Biochemist: An arginine on a surface loop stands out at this site, met by both acidic and aromatic side chains of a nanobody. It belongs to our target, HsaB, the reductase subunit of a flavin-dependent monooxygenase.

The target is: MSLSSTAIEPLRFREALGHYASGITVITTHLEDEPIGFTCQSFHSVSMSPPLVSFSVMSSSGSYPKIRQAGRFAVNILSDEQVRISKQFARRGTDKWHEVEWRESPLGNPIIAGSLHWLDCEIYAEHAAGDHLIVIGEVKALNLQEAAATQPLLYYKGQYRNIAEHCEA

The starting nanobody is: DVQLVESGGGLVQPGGSLRLSCVASGFLISSQYMGWVRQAPGKGLEWVSEISPSGSTDYADSVKGRFAISRDNAKNTLYLQMNRLKPEDTAVYYCARGEGMLFEDFYAGQGTQVTVSS

Structure prediction before any mutation:
Amino acid sequence: MSLSSTAIEPLRFREALGHYASGITVITTHLEDEPIGFTCQSFHSVSMSPPLVSFSVMSSSGSYPKIRQAGRFAVNILSDEQVRISKQFARRGTDKWHEVEWRESPLGNPIIAGSLHWLDCEIYAEHAAGDHLIVIGEVKALNLQEAAATQPLLYYKGQYRNIAEHCEA
Amino acid sequence: DVQLVESGGGLVQPGGSLRLSCVASGFLISSQYMGWVRQAPGKGLEWVSEISPSGSTDYADSVKGRFAISRDNAKNTLYLQMNRLKPEDTAVYYCARGEGMLFEDFYAGQGTQVTVSS
Repeated sequence: MSLSSTAIEPLRFREALGHYASGITVITTHLEDEPIGFTCQSFHSVSMSPPLVSFSVMSSSGSYPKIRQAGRFAVNILSDEQVRISKQFARRGTDKWHEVEWRESPLGNPIIAGSLHWLDCEIYAEHAAGDHLIVIGEVKALNLQEAAATQPLLYYKGQYRNIAEHCEA
Repeated sequence: DVQLVESGGGLVQPGGSLRLSCVASGFLISSQYMGWVRQAPGKGLEWVSEISPSGSTDYADSVKGRFAISRDNAKNTLYLQMNRLKPEDTAVYYCARGEGMLFEDFYAGQGTQVTVSS
């Protein structure tokens, strides 16, 4: 097999990326009287000073134009008890907010009940990157879960996963 | 190359049935979340049903109890059995593979037209 004789096949690329496990988030905002949200795997830290985070989203996203218009969003880091939430916010064209309990963040963004932690952001920058946009948010408020014993929801090789018992590798 | 080829659409009377098929190539459907989305005339895309790698299924409320998603891993083929069809089910139906997180981003085939009318 030639390693560099042809372009990277999309299937091979996705398969390779699937070996990188991630957490799962739901990115939320409020636009006028409408709550907006979508499930996002591409969350990452960016900067300490100022405190910046990022996510990427397809240029054709149905949700992101509304988030851009609002100029602000929350990152809801999902717990291992929130597979339902993860699936529901990924289902385009449905009532994503059906039976979802939430409250407002300091910036007015939906904070989904049961989330492990949350970050409350203003949009800092947006960069085109191929068929995606990279969105940078400046964190204005956050909450660290102090007494909770829950674990994060993970995604690996196209499947939801949980953290195994704490073990040193 | 990755391909999804849908078939089985057509014209059917209300109350009728159709079975849609989707032959996948270039990947194993058993390793991915797979599903069906549809687009009614003049409307946006709507998630219809999905099947997980483990075989768990979910359905939109509008089709629950009438549609059944299934797959044949040996033939790398996804199916949607549609029963008790209503005019509201008229749409182009797309076989879909979730990109990243399920169906907010997805890869789909060319679609197959389903028309329900008397």

How do they meet?

Structural biologist: Every structure and outcome here comes from a prediction model, with nothing measured experimentally. Numbering is sequential along each chain, not by an antibody scheme. That arginine, target Arg91, forms salt bridges with binder Glu50 and Asp58 and rests against binder Trp47. Much of the remaining interface comes from the binder's stretch between Met101 and Asp105.

Biochemist: What happens with Tyr33→Ile in the binder's CDR1 together with Pro53→Lys in CDR2?

Structural biologist: The pair is expected to make little difference, so the start remains the current lead. Tyr33 grazes target Tyr155, Gly158 and Tyr160, and isoleucine loses the last of these. Where proline only brushes the target, Lys53 lies against its Gly158 and hydrogen-bonds to its Lys157 backbone. The replacements may offset each other, or neither may matter much.

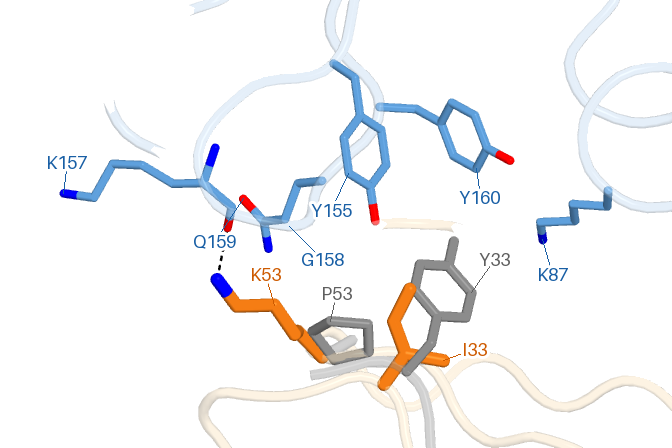
Tyr33→Ile and Pro53→Lys are shown with old side chains in gray, new ones in orange and target residues, including Tyr155, Lys157 and Gly158, in blue. Only one of the repeated predictions is pictured each time, with dashes for its possible hydrogen bonds; only those that persist from model to model count as bonds in the text.

Biochemist: And Glu104→Ile?

Structural biologist: That is expected to hurt. The glutamate forms a salt bridge with target Lys96, hydrogen-bonds to target Ser63, leans on target Phe38 and pairs its backbone with that of target Ala90. The candidate cannot be placed reliably, plausibly because isoleucine offers neither a charge nor a side-chain hydrogen bond.

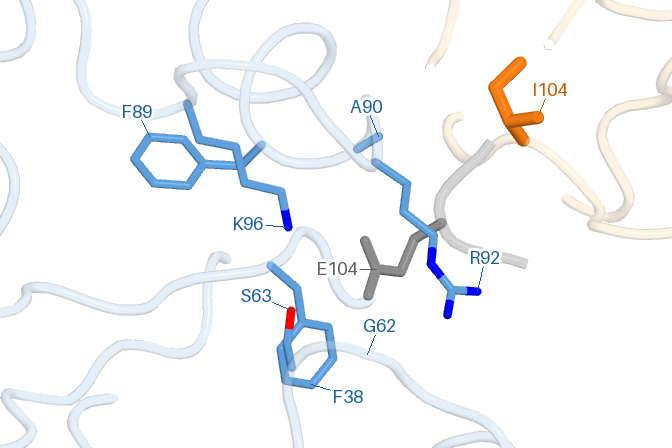
Glu104→Ile is overlaid on the earlier pose beside target Phe38, Ser63 and Lys96.

Biochemist: How does Tyr33→Trp fare?

Structural biologist: It is expected to help, and this candidate becomes the current lead. Tyrosine's glancing contacts give way to hydrogen bonds with target Tyr155 and the target Gly158 backbone, suggesting that the larger ring reaches across a gap. Elsewhere, the backbones of binder Phe103 and Glu104 gain hydrogen bonds to target Arg92, and binder Asp105 settles against target Ser61.

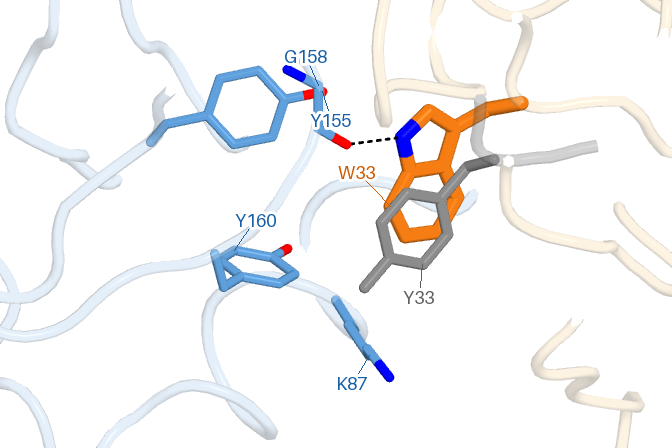
Tyr33→Trp appears with target Lys87, Tyr155, Gly158 and Tyr160.

Biochemist: What about adding Pro53→His and Phe103→Leu?

Structural biologist: Together they are expected to hurt badly. In the current lead, Pro53 just reaches target Gly158, while Phe103 makes backbone hydrogen bonds with target Ala90 and Arg92. No dependable pose emerges for the candidate. Leucine could make the same backbone bonds, so these contacts don't explain the loss, and either replacement could be responsible.

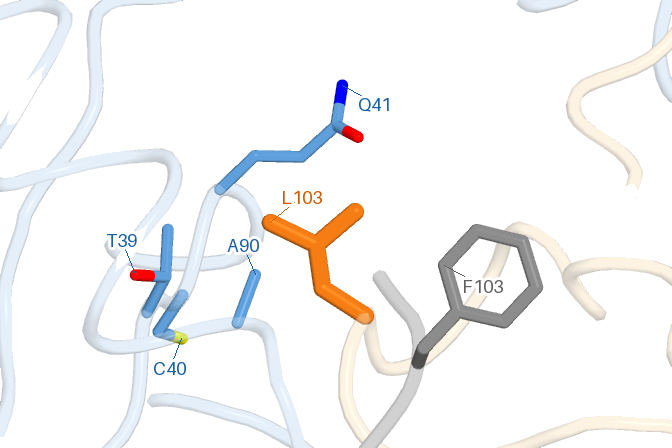
Phe103→Leu is superimposed on the earlier pose near target Thr39, Gln41 and Ala90.

Biochemist: And Asp105→Thr with Phe106→Trp?

Structural biologist: This pair is also expected to hurt greatly. Asp105 sits against target Met58 and Ser61, and Phe106 skims target Arg92. With both replaced, the binder's position becomes uncertain. Lost charge or added bulk might be the cause, but this candidate cannot separate them.

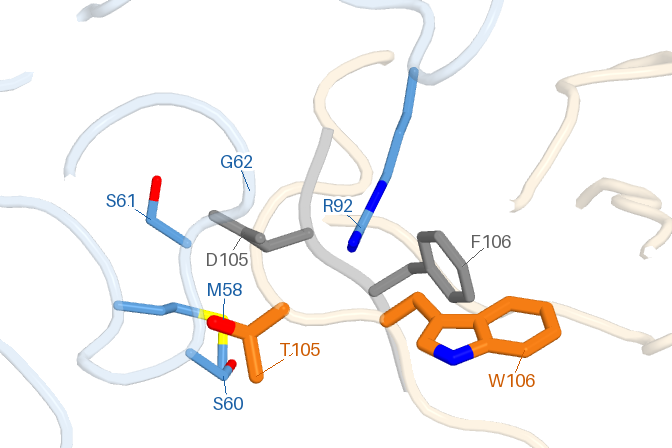
Asp105→Thr and Phe106→Trp are laid onto the earlier pose by target Met58, Ser61 and Arg92.

Biochemist: What does Met101→Tyr do?

Structural biologist: Here tyrosine is expected to hurt. Methionine nestles among target Ile24, Tyr155 and Tyr160, with its backbone hydrogen-bonded to Tyr155. The tyrosine lies against target Thr39, Cys40 and Gln41 instead, and binder Phe103 loses its backbone bond to target Arg92. In this setting, the rigid ring seems unable to take the flexible methionine's place.

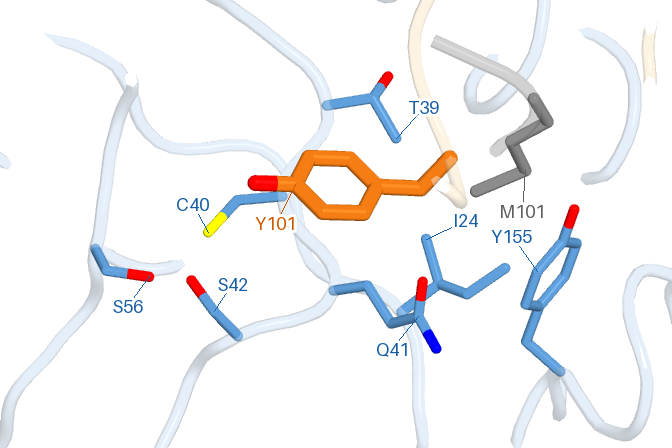
Met101→Tyr is drawn among target Ile24, Thr39, Cys40, Gln41 and Tyr155.

Biochemist: Suppose Asp58→Asn in CDR2 comes with Glu104→Leu?

Structural biologist: The combination is expected to hurt severely. Asp58 forms salt bridges with target Lys87 and Arg91, as Glu104 does with target Lys96. The candidate has no trustworthy pose. Removing negative charges that face a basic surface is a likely reason, although the share due to position 58 is unknown.

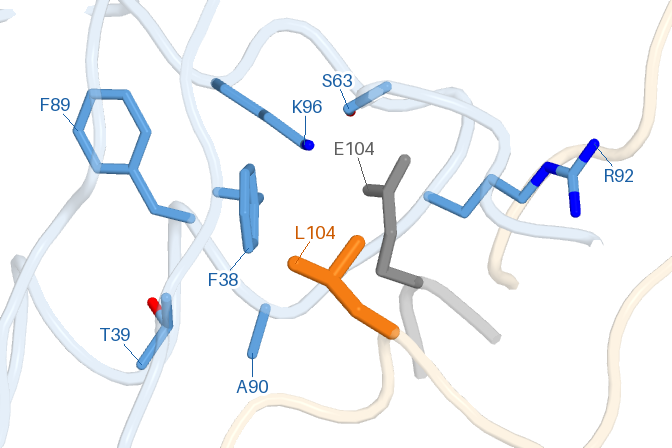
Glu104→Leu is placed on the earlier pose near target Phe38, Ser63 and Lys96.

Biochemist: What about Asp105→Ile alone?

Structural biologist: It is expected to hurt a great deal. Aspartate touches target Met58 and Ser61, and although isoleucine might seem a good neighbor for methionine, the model finds no convincing placement. Both candidates lacking this aspartate fare poorly, which suggests that its charge matters near target Arg92.

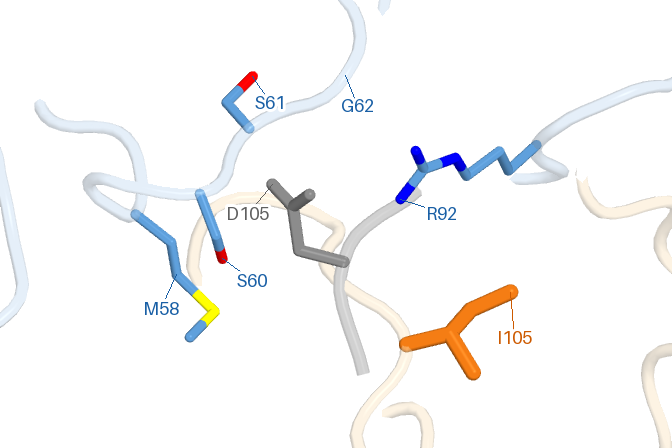
Asp105→Ile is overlaid on the earlier pose with target Met58, Ser61 and Arg92.

Biochemist: And Glu104→Leu by itself?

Structural biologist: Even alone, it is expected to hurt severely. Leucine cannot reproduce glutamate's salt bridge to target Lys96 or its hydrogen bonds to the side chain and backbone of target Ser63, and the pose is again unresolved. This replacement would be enough to account for the result of its pairing with Asn58.

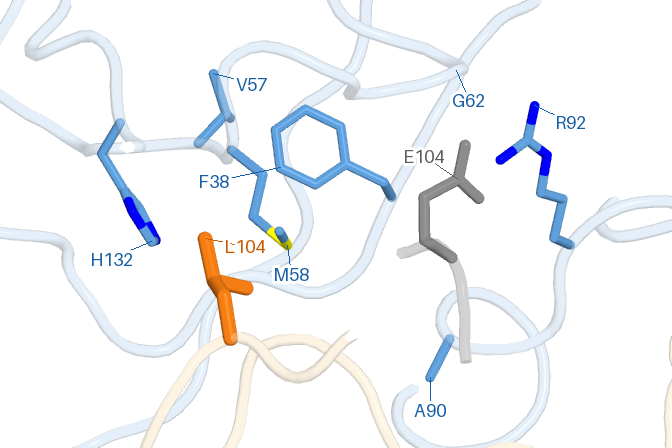
Glu104→Leu is set onto the earlier pose among target Phe38, Met58, Ala90 and Arg92.

Biochemist: Back in CDR2, how does Pro53→Leu compare?

Structural biologist: Leucine is expected to help, and it joins Trp33 in the current lead. Proline grazes only target Gly158, whereas leucine brushes target Lys157, Gly158 and Gln159. Binder Glu104 meanwhile loses its contact with target Phe38. Longer reach or a freer backbone may contribute, but such light contacts don't fully explain the gain.

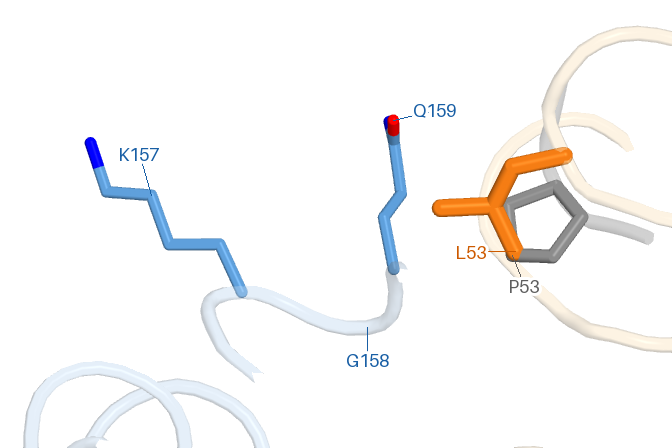
Pro53→Leu is shown beside target Lys157, Gly158 and Gln159.

Biochemist: What of Glu50→Asp, also in CDR2?

Structural biologist: That replacement is expected to hurt sharply. Both acids form a salt bridge with target Arg91, so the contacts leave the result unexplained. Aspartate is one carbon shorter, and perhaps keeping the bridge strains the surrounding fit.

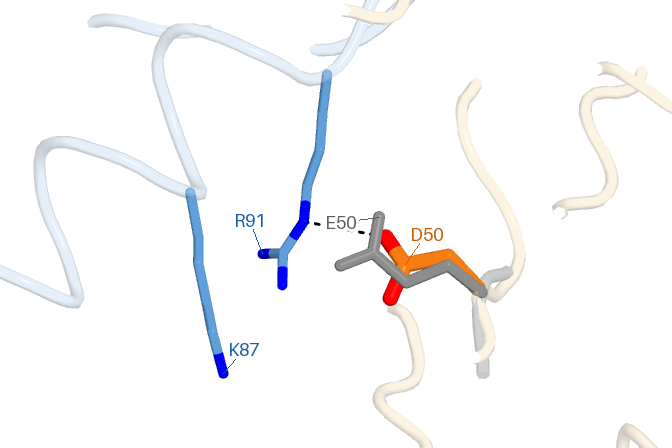
Glu50→Asp appears with target Lys87 and Arg91.

Biochemist: How about Met101→Phe with Leu102→Ser?

Structural biologist: They are expected to help, and both pass into the current lead. Phenylalanine keeps methionine's contacts with target Ile24, Tyr155 and Tyr160, including the backbone hydrogen bond, and adds target Thr39 and Ala90. Leu102 rests on that same Thr39, while serine merely skims Ala90. Binder Glu104 gives up its bond to the target Ser63 backbone. The smaller neighbor may make room for the ring, but neither replacement can be credited alone.

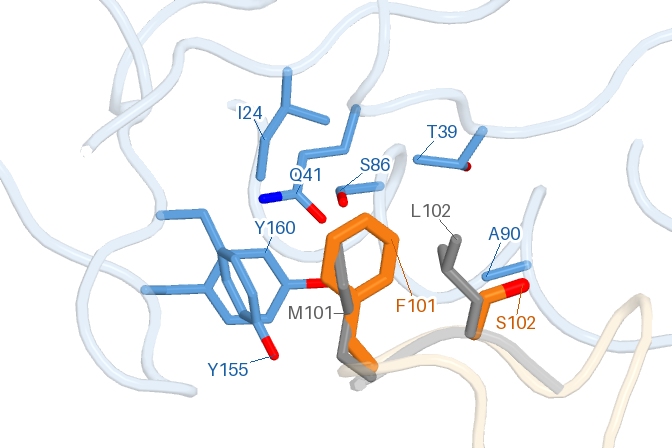
Met101→Phe and Leu102→Ser are drawn with target Ile24, Thr39, Ala90, Tyr155 and Tyr160.

Biochemist: From there, what does Phe101→Tyr give?

Structural biologist: It is expected to be about neutral, so Phe101 stays. Tyrosine retains the ring's contacts, reaches target Gln41 and hydrogen-bonds to the backbones of target Thr39 and Gln41, while binder Glu104 gains packing against target Ala90. The new bonds may only repay the cost of taking a hydroxyl out of water. Tyrosine now occupies the patch it misses in the Met101→Tyr candidate, possibly because its neighbor is serine, though position 53 differs too.

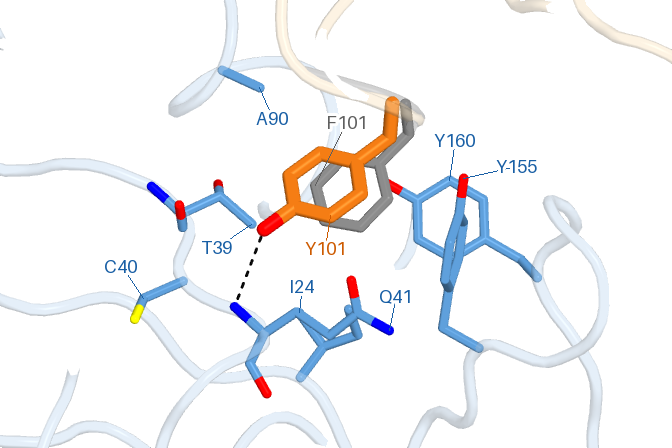
Phe101→Tyr is shown among target Ile24, Thr39, Gln41, Tyr155 and Tyr160.

Biochemist: What if Trp33→Tyr and Ser102→Leu restore those starting residues?

Structural biologist: Restoring them is expected to hurt considerably. Trp33 presses against target Lys87 and Tyr160 and hydrogen-bonds to the target Gly158 backbone, whereas tyrosine makes only faint contacts. Leu102 returns to target Thr39, and binder Glu104 regains contacts with target Ser63 and Arg92. The loss fits the earlier advantage of tryptophan, though leucine may also crowd binder Phe101.

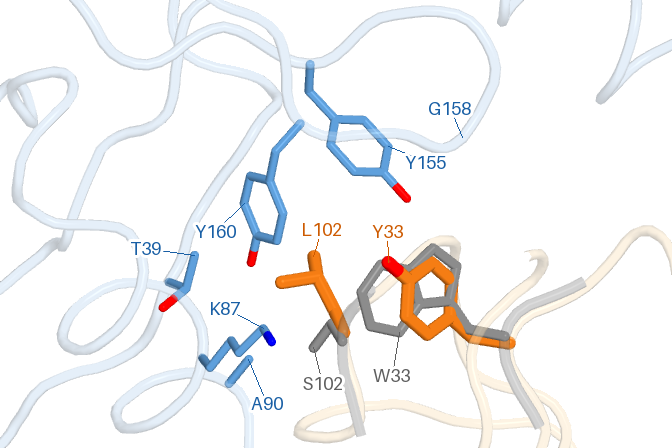
Trp33→Tyr and Ser102→Leu appear near target Thr39, Lys87, Gly158 and Tyr160.

Biochemist: And Glu104→Gln?

Structural biologist: Glutamine is expected to hurt greatly. The current lead's glutamate engages target Ser63 and Lys96 through its side chain, and target Ala90 and Arg92 through its backbone. Glutamine is similar in size and can still hydrogen-bond, yet it yields no reliable pose. Taken with isoleucine and leucine, that points to the negative charge as the important feature.

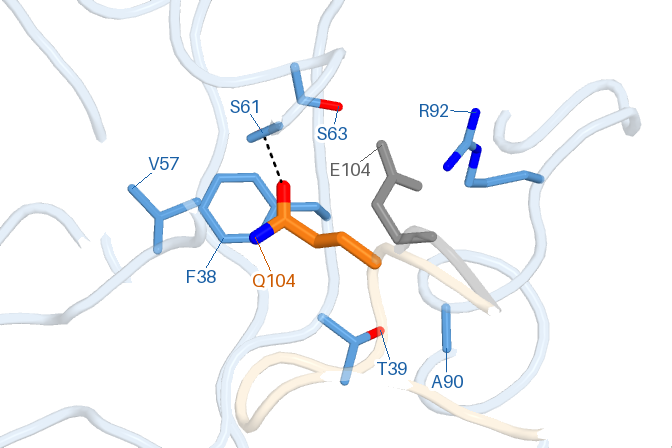
Glu104→Gln is superimposed on the earlier pose beside target Ser63, Ala90 and Arg92.

Biochemist: How do Trp33→Tyr and Phe101→Arg do together?

Structural biologist: They are expected to hurt badly. Position 33 again falls back to light contacts. Arg101 lies against target Tyr155 and Tyr160 and hydrogen-bonds to the latter, but lacks phenylalanine's contacts with target Ile24, Thr39 and Ala90. Binder Leu45 and Phe103 lose their hold on target Arg92, although binder Glu104 recovers its bond to the target Ser63 backbone. A charge probably suits this largely nonpolar patch poorly, but its effect is not isolated.

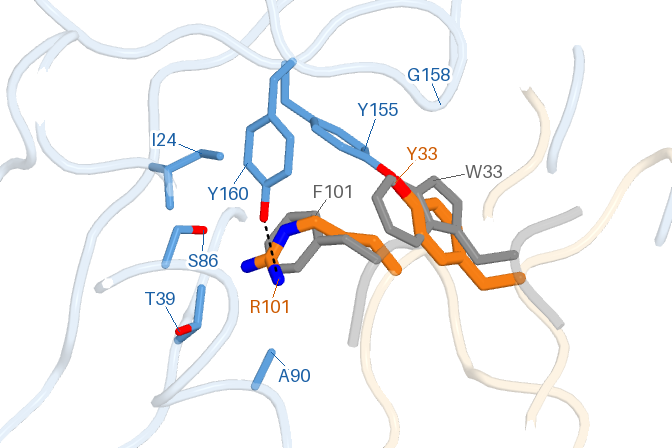
Trp33→Tyr and Phe101→Arg are drawn with target Ile24, Tyr155, Gly158 and Tyr160.

Biochemist: What happens with Ser102→Tyr?

Structural biologist: It is expected to hurt a lot. Serine hardly meets target Ala90, while tyrosine lies against target Lys87, Ala90 and Arg91 and hydrogen-bonds to that arginine. Binder Phe106 also gains contact with target Arg92. However, Arg92 loses its packing with binder Leu45 and its backbone bond with binder Trp47, and binder Leu53 eases off target Gly158. The bulky ring appears to win local contacts at the expense of the wider fit.

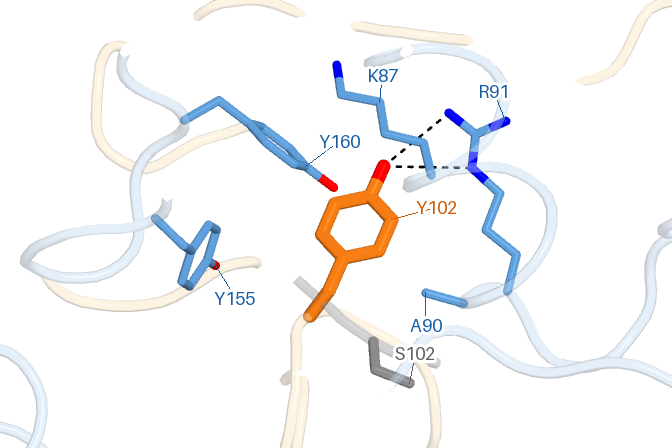
Ser102→Tyr is shown beside target Lys87, Ala90 and Arg91.

Biochemist: Which candidate comes out best overall?

Structural biologist: The one carrying Tyr33→Trp, Pro53→Leu, Met101→Phe and Leu102→Ser. It is predicted to bind far better than the start, and its interface is modelled with confidence.

Its sequence is: DVQLVESGGGLVQPGGSLRLSCVASGFLISSQWMGWVRQAPGKGLEWVSEISLSGSTDYADSVKGRFAISRDNAKNTLYLQMNRLKPEDTAVYYCARGEGFSFEDFYAGQGTQVTVSS

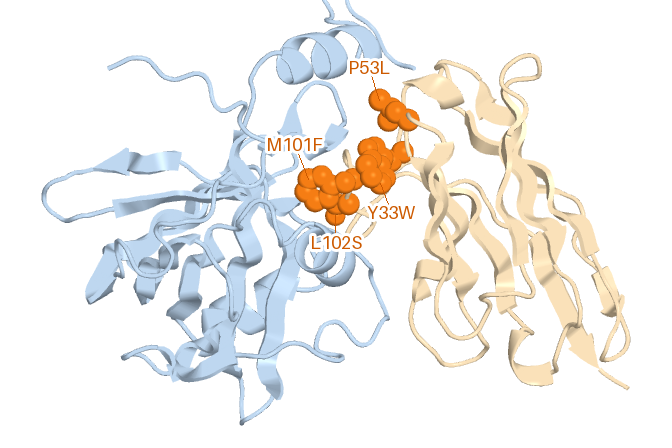
The whole final complex is shown with the target in pale blue, the binder in pale orange and side chains that differ from the start as orange spheres.

Biochemist: So what does this target want from a binder?

Structural biologist: The predictions favor acidic side chains facing its basic residues. The clearest case is binder Glu104 against target Lys96. Alongside it are binder Glu50 against target Arg91 and binder Asp105, which forms a salt bridge with target Arg92 in the best candidate. Binder Asp58 fits the pattern, though it is never varied alone.

They also favor tryptophan at binder position 33 and leucine at 53, both near target Gly158. At binder position 101, phenylalanine or tyrosine suits the patch of target Ile24, Tyr155 and Tyr160 when paired with a small serine at 102.

They disfavor neutral replacements at 104 or 105, a shorter acid at 50, a bulky ring at 102 and possibly a positive charge at 101. Extra contacts at one position are not enough by themselves, so each replacement is best judged by what happens across the whole predicted interface.